Scientist: The target is a DUF7344 domain-containing protein, with this sequence: MNSDVRDHETTGSVSTDDPLSHASLDTVLNSLANSYRRRLLFALLEHNPQDDDSQIPADIEYENEDLESLKICMTHTHLPKLDDTGFIKWNRETNTVQKGPRFDEIQPLLKLMHNHADELPDKWL

The starting design is a 63-residue minibinder: MTEEQAKEILEELEVLLRLYAQYVFYYDGPEESGVSKKGVEAFKRYIDRRKDKFLEMLKAANQ

The predicted pose of the binder on its target:
């Protein structure tokens, strides 16, 4: 006899018209959980498009190993992760990023943080 | 939304982002990090509970 305590309720788990569901929230939180990803998303809020290295600090060039490591992380981790979510659209031929098709799902939180920047932790932006 | 709602939402967002950064670190860390399986599950449940709270706060403020 199959225990059906786990019967899946396809309609009861998620509000059908709410774009910010549990799955969408996981994606948003993951995207925002790194300072360079946050900074890029903030930069797109203010100006679209951006160069894909626009948030790499210029003064970090005094420490070339740190800069090279950061560029590798941007190209191999951060930009692919954000592109996969749909929050950005990364053009690898032009080395640019622009607002992606799902940017509107994260935009309200970005605007909230921007409007209350004084209340955010240091280094967030 | 009110300033009070915004502050509460940002406070909860800050907590959630710190938890997610910590969770990703454990997930991407050494394959045999020594972290207790029960500890990881408790951590995940705690994050899930806070996600529910955050969604309710957003729903109240933005809908």
């Amino acid at each position: 006899m199959n225990s059906d305590v786990r019967d899946h309720e396809t309609t009861g788990s998620v509000s059908t018209d709410d774009p910010l569901s549990h799955a969408s929230l996981d994606t948003v939180l993951n995207s925002l959980a790194n300072s360079y990803r946050r900074r890029l998303l903030f930069a797109l809020l203010e100006h679209n498009p951006q160069d894909d290295d626009s948030q790499i600090p210029a003064d970090i060039e005094y420490e070339n190993e740190d800069l090279e490591s950061l560029k590798i992380c941007m190209t191999h981790t951060h930009l692919p992760k954000l592109d996969d979510t749909g929050f950005i659209k990364w053009n690898r031929e032009t080395n640019t990023v622009q607002k992606g098709p799902r940017f509107d799902e994260i935009q309200p939180l970005l605007k909230l943080m921007h409007n209350h920047a004084d209340e955010l932790p240091d280094k967030w932006l | 939304m009110t300033e009070e709602q915004a502050k509460e939402i940002l406070e909860e967002l800050e907590v959630l982002l710190r938890l997610y950064a910590q969770y990703v670190f454990y997930y991407d860390g050494p394959e045999e990090s020594g972290v207790s399986k029960k500890g990881v599950e408790a951590f995940k449940r705690y994050i899930d509970r806070r996600k529910d709270k955050f969604l309710e706060m957003l729903k109240a403020a933005n809908q």

How does it sit on the target?

Colleague: Structures and outcomes here are all computed predictions, not measurements. The binder lays two helices on a largely hydrophobic surface. The first reaches target L112, M113, H116, P121 and W124, along with L29, N30 and L32. The second covers target L20, H22, L25 and L109 and forms a salt bridge with D26.

Scientist: Binder I9, in the first helix, rests on target L112. Is I to M at position 9 an upgrade over the starting design?

Colleague: No, it's a predicted downgrade. The mutant has no reliable pose to inspect, but flexible methionine may fit against that leucine less snugly than branched isoleucine.

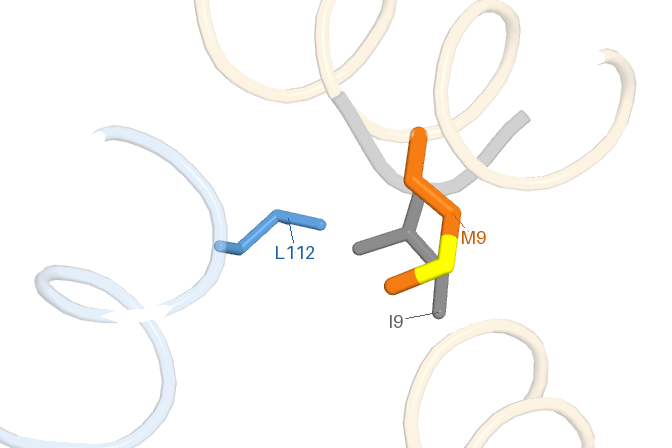
I to M at position 9 beside target L112, with the old side chain gray, the new one orange and target residues blue. Dashes in these pictures mark polar contacts in a single prediction; the text goes by what most predictions agree on, which may be fewer bonds.

Scientist: Binder A6, a turn earlier, touches target H116. What's the effect of A to W at position 6?

Colleague: Negative, by prediction. The binder's placement becomes uncertain, perhaps because tryptophan's bulky rings crowd a spot where the helix runs close to the target.

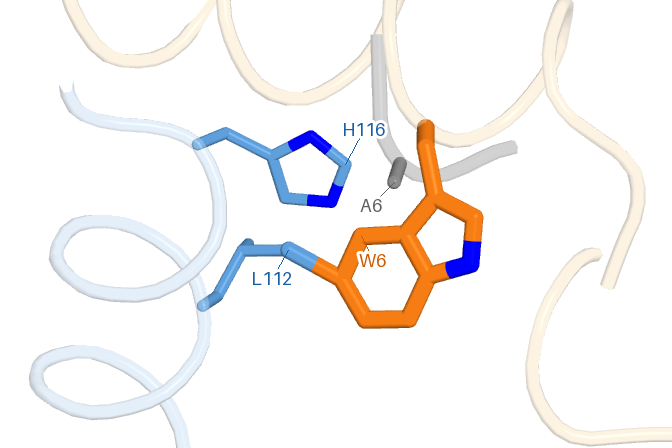
A to W at position 6, with target L112 and H116.

Scientist: In the second helix, binder F54 lies against target L25 and L109. Briefly, how does F to V at position 54 change binding?

Colleague: It erodes predicted binding. No dependable pose emerges, though valine is plausibly too short to span those leucines as the aromatic ring does.

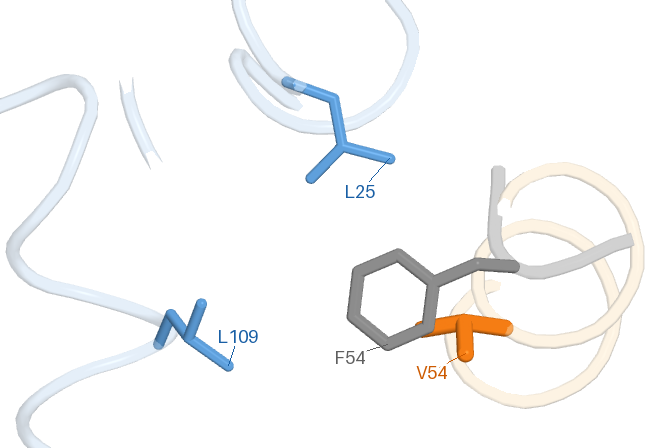
F to V at position 54, with target L25 and L109.

Scientist: Binder E14, in the first helix, meets target P121 and W124. Up, down or flat after E to I at position 14?

Colleague: Up, in the prediction, making this mutant the current lead. Isoleucine keeps those contacts and adds target L120. This nonpolar stretch of loop probably prefers an uncharged neighbor, since shielding a carboxylate from water is costly.

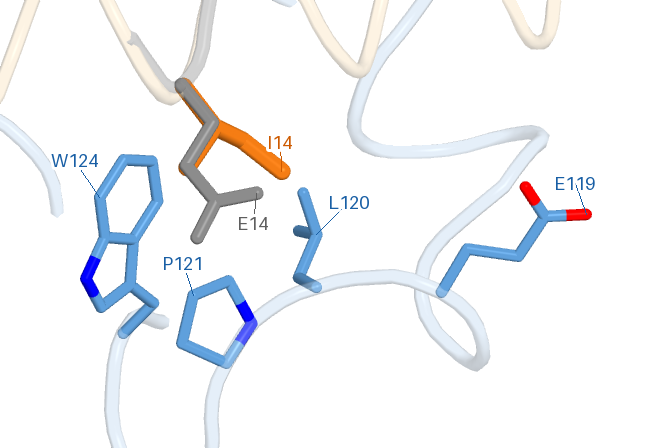
E to I at position 14, with target E119, L120, P121 and W124.

Scientist: Binder K7, in the same helix, leans on target E119. With K to H at position 7, does the binder hold on as well as before?

Colleague: Yes, about as well, as modelled. Histidine stays against E119 and hydrogen-bonds to it, and binder L10 also reaches that glutamate. The additions bring no clear benefit, so the current lead keeps lysine.

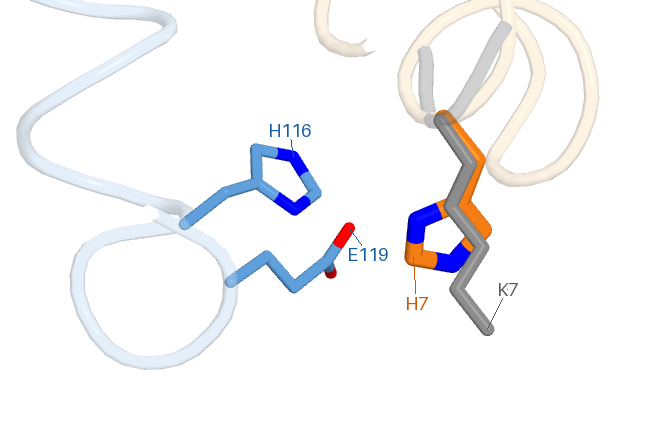
K to H at position 7, with target H116 and E119.

Scientist: Binder I14 sits against target L120, P121 and W124. How would you describe the impact of I to L at position 14?

Colleague: Negative for predicted binding, most likely. Leucine touches the same residues, and binder K51 even gains target H22, so the contacts don't explain the drop. The different branching may matter.

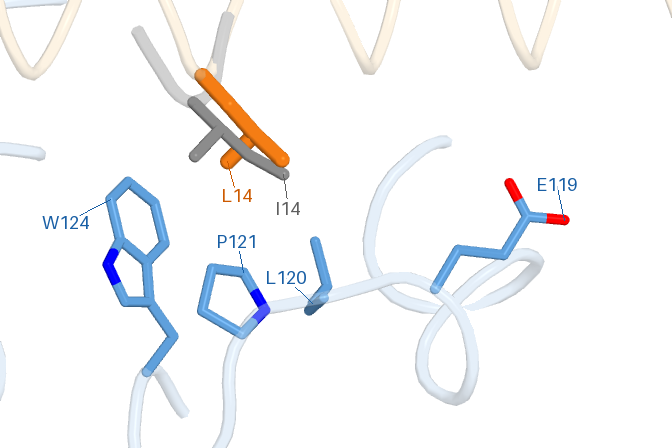
I to L at position 14, with target E119, L120, P121 and W124.

Scientist: Starting from that same isoleucine on the target's loop, is I to Q at position 14 an upgrade over the current lead?

Colleague: No, it's predicted to be a sideways move, and isoleucine stays. Glutamine also contacts target L120, P121 and W124. Since a neutral polar residue matches isoleucine while leucine falls short, the gain over glutamate may owe more to losing the charge than to hydrophobicity.

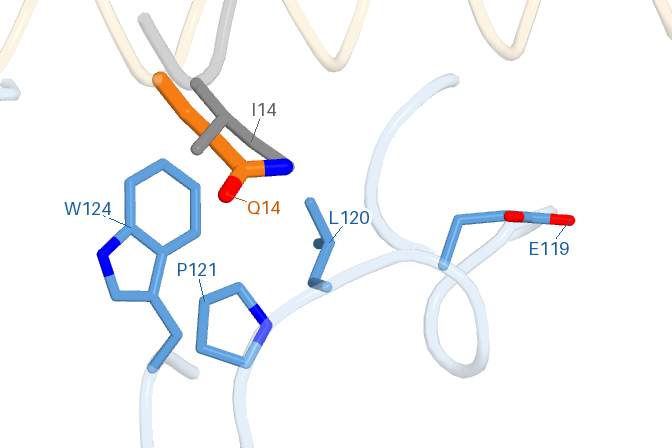
I to Q at position 14, with target E119, L120, P121 and W124.

Scientist: Back to binder I9, on target L112. What does I to D at position 9 do to binding?

Colleague: Negative, and the predicted loss is large. There's no trustworthy pose, but aspartate would put a charge against a leucine, and it also suits helices poorly. That could be why it's so damaging, whereas methionine at least remains nonpolar.

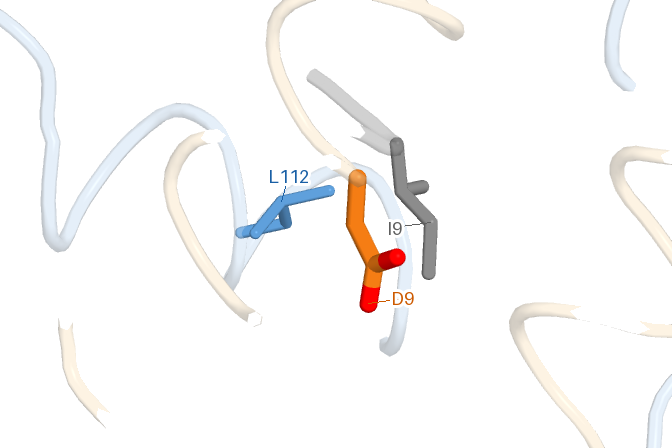
I to D at position 9, with target L112.

Scientist: Binder L16, in the first helix, contacts target L29. Explain how L to K at position 16 changes binding.

Colleague: It sharply erodes predicted binding. The binder can't be placed with confidence. Presumably lysine's charge is poorly tolerated where leucine meets leucine.

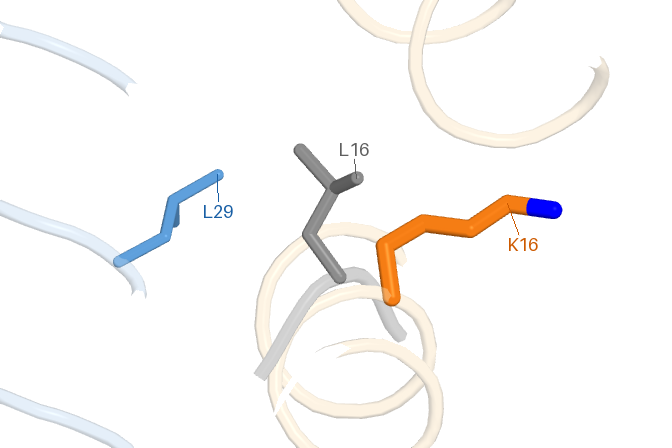
L to K at position 16, with target L29.

Scientist: Binder L58, late in the second helix, only grazes target L20. Is binding up, down or flat after L to I at position 58?

Colleague: Flat, as computed, so leucine stays. Isoleucine settles onto target L20, while binder K51 gains target H22 and binder L55 gains target S21. Binder D52, however, loses its hydrogen bond to H22, and these shifts may cancel.

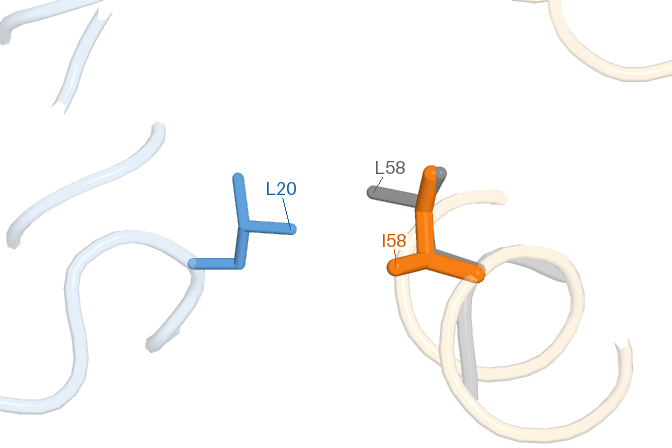
L to I at position 58, with target L20.

Scientist: Binder A6 still sits against target H116. Does the mutant with A to L at position 6 hold on as well as the current lead?

Colleague: No, it's expected to hold on less well. Leucine keeps H116, but binder I9 loses target L112, and binder L10 trades target M113 and L120 for E119. Farther away, binder K51 gains target H22, and binder D48 nears the like-charged target D26. The larger side chain seems to nudge the first helix off its hydrophobic seat.

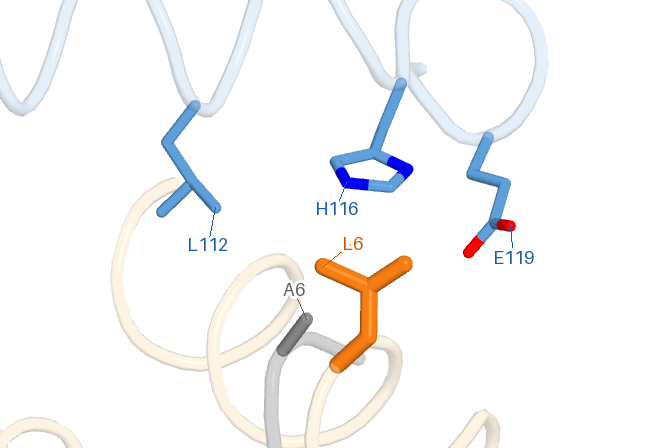
A to L at position 6, with target L112, H116 and E119.

Scientist: Binder K51, in the second helix, lies across target L25 and L29 and forms the salt bridge with D26. What's the impact of K to M at position 51?

Colleague: Positive, the prediction suggests, and this becomes the current lead, with I14 retained. Methionine contacts target H22, L25, D26 and L29, while binder K44 takes over the salt bridge. Binder D48 gains target H22 as binder L55 loses it, and binder L58 reaches target L25. An uncharged chain probably suits these leucines better, especially when another lysine can pair with the aspartate.

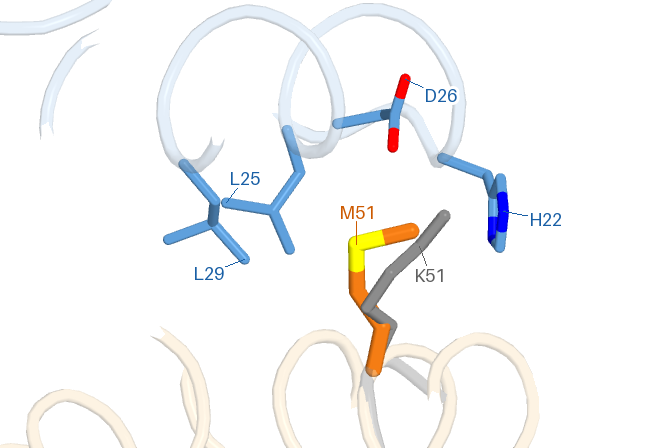
K to M at position 51, with target H22, L25, D26 and L29.

Scientist: Binder K59, near that helix's end, touches target L20. Is K to L at position 59 an upgrade?

Colleague: No, it's a sideways move in predicted binding. Leucine touches target S15 instead, suggesting a peripheral position that contributes little. Lysine stays.

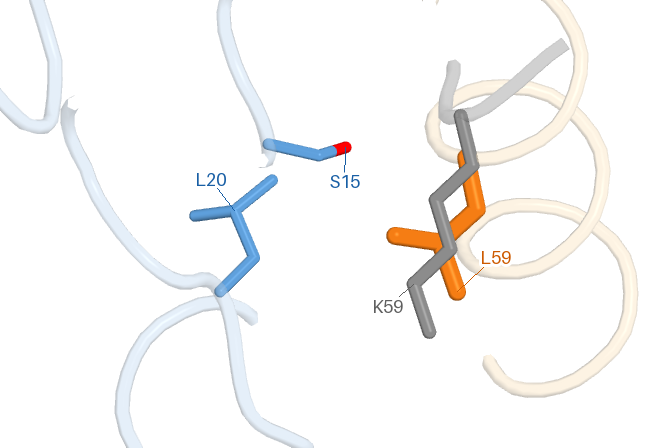
K to L at position 59, with target S15 and L20.

Scientist: With M51 in place, binder L16 still rests on target L29. What's the effect of L to K at position 16 in this background?

Colleague: Negative, again by a wide predicted margin and without a reliable pose. The same result in both backgrounds strengthens the inference that this spot needs a nonpolar residue.

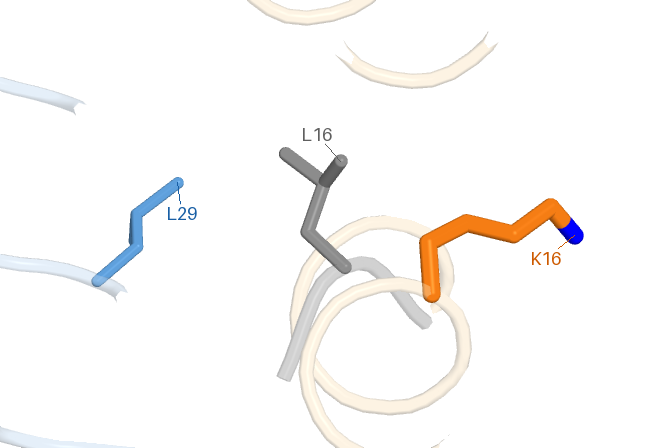
L to K at position 16, laid onto the earlier design's pose, with target L29.

Scientist: Next door, binder L17 contacts target L29, L32 and W124. How does L to T at position 17 change binding?

Colleague: It greatly boosts predicted binding, so T17 joins I14 and M51 in the current lead. Threonine keeps target L32 and W124 but gives up L29. Binder L55 regains target H22, while binder L13 loses target M113 and binder L58 loses target L25. These contacts don't explain so large a gain, though a smaller side chain may relieve crowding.

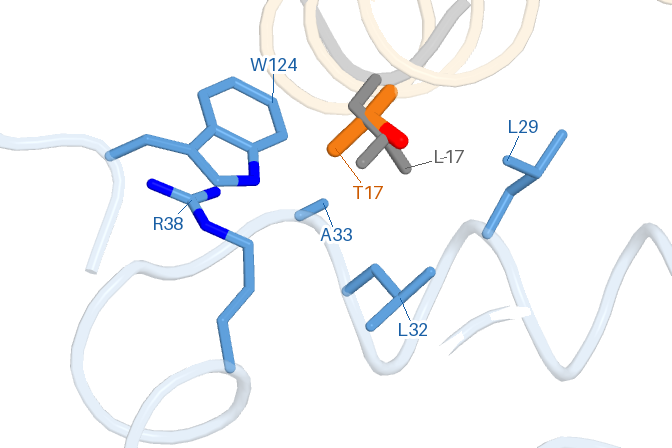
L to T at position 17, with target L29, L32, A33, R38 and W124.

Scientist: Binder A6 remains beside target H116. Up, down or flat after A to V at position 6?

Colleague: Down, by prediction. Valine touches target L112 as well as H116, binder L10 gains target E119, and binder L13 regains target M113, so lost contacts aren't the explanation. With tryptophan, leucine and valine all trailing alanine, space here is probably tight.

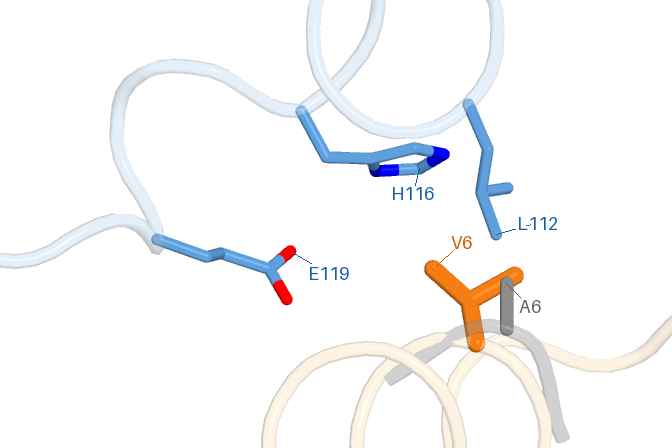
A to V at position 6, with target L112, H116 and E119.

Scientist: Which design comes out best overall?

Colleague: The one combining E to I at position 14, L to T at position 17 and K to M at position 51. It's predicted to bind far better than the start, with a confidently modelled interface. Its sequence is: MTEEQAKEILEELIVLTRLYAQYVFYYDGPEESGVSKKGVEAFKRYIDRRMDKFLEMLKAANQ

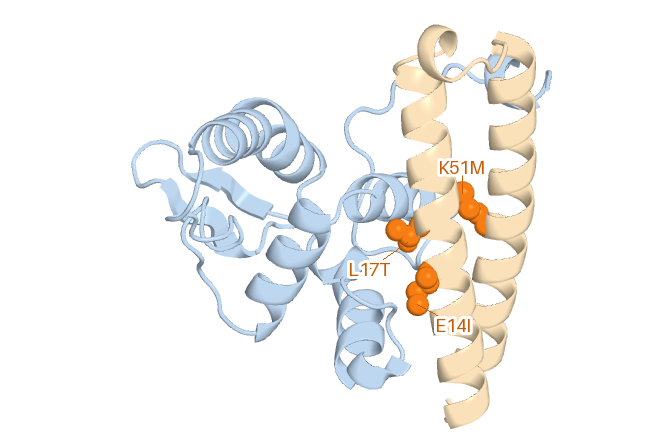
The whole final complex, with the target pale blue, the binder pale orange and side chains that differ from the start as orange spheres.

Scientist: So what does this target want from a binder?

Colleague: The predictions favor well-fitted hydrophobic anchors: binder I9 on target L112, binder L16 on target L29, and binder F54 across target L25 and L109. Binder L10, L13 and L55 extend that surface. Around it, binder Y20 and K44 make polar interactions with target D26, and binder D48 and D52 with target H22, though no substitution tests these supporting residues.

They also favor a small alanine at binder position 6, isoleucine or glutamine at 14, compact threonine at 17 and methionine at 51. The substitutions at 7, 58 and 59 make little difference. They disfavor aspartate at 9 and lysine at 16 most strongly, and also methionine at 9, extra bulk at 6, glutamate or leucine at 14, and shrinking 54 to valine. Side-chain fit and keeping charge off the nonpolar patches appear to matter more than adding contacts.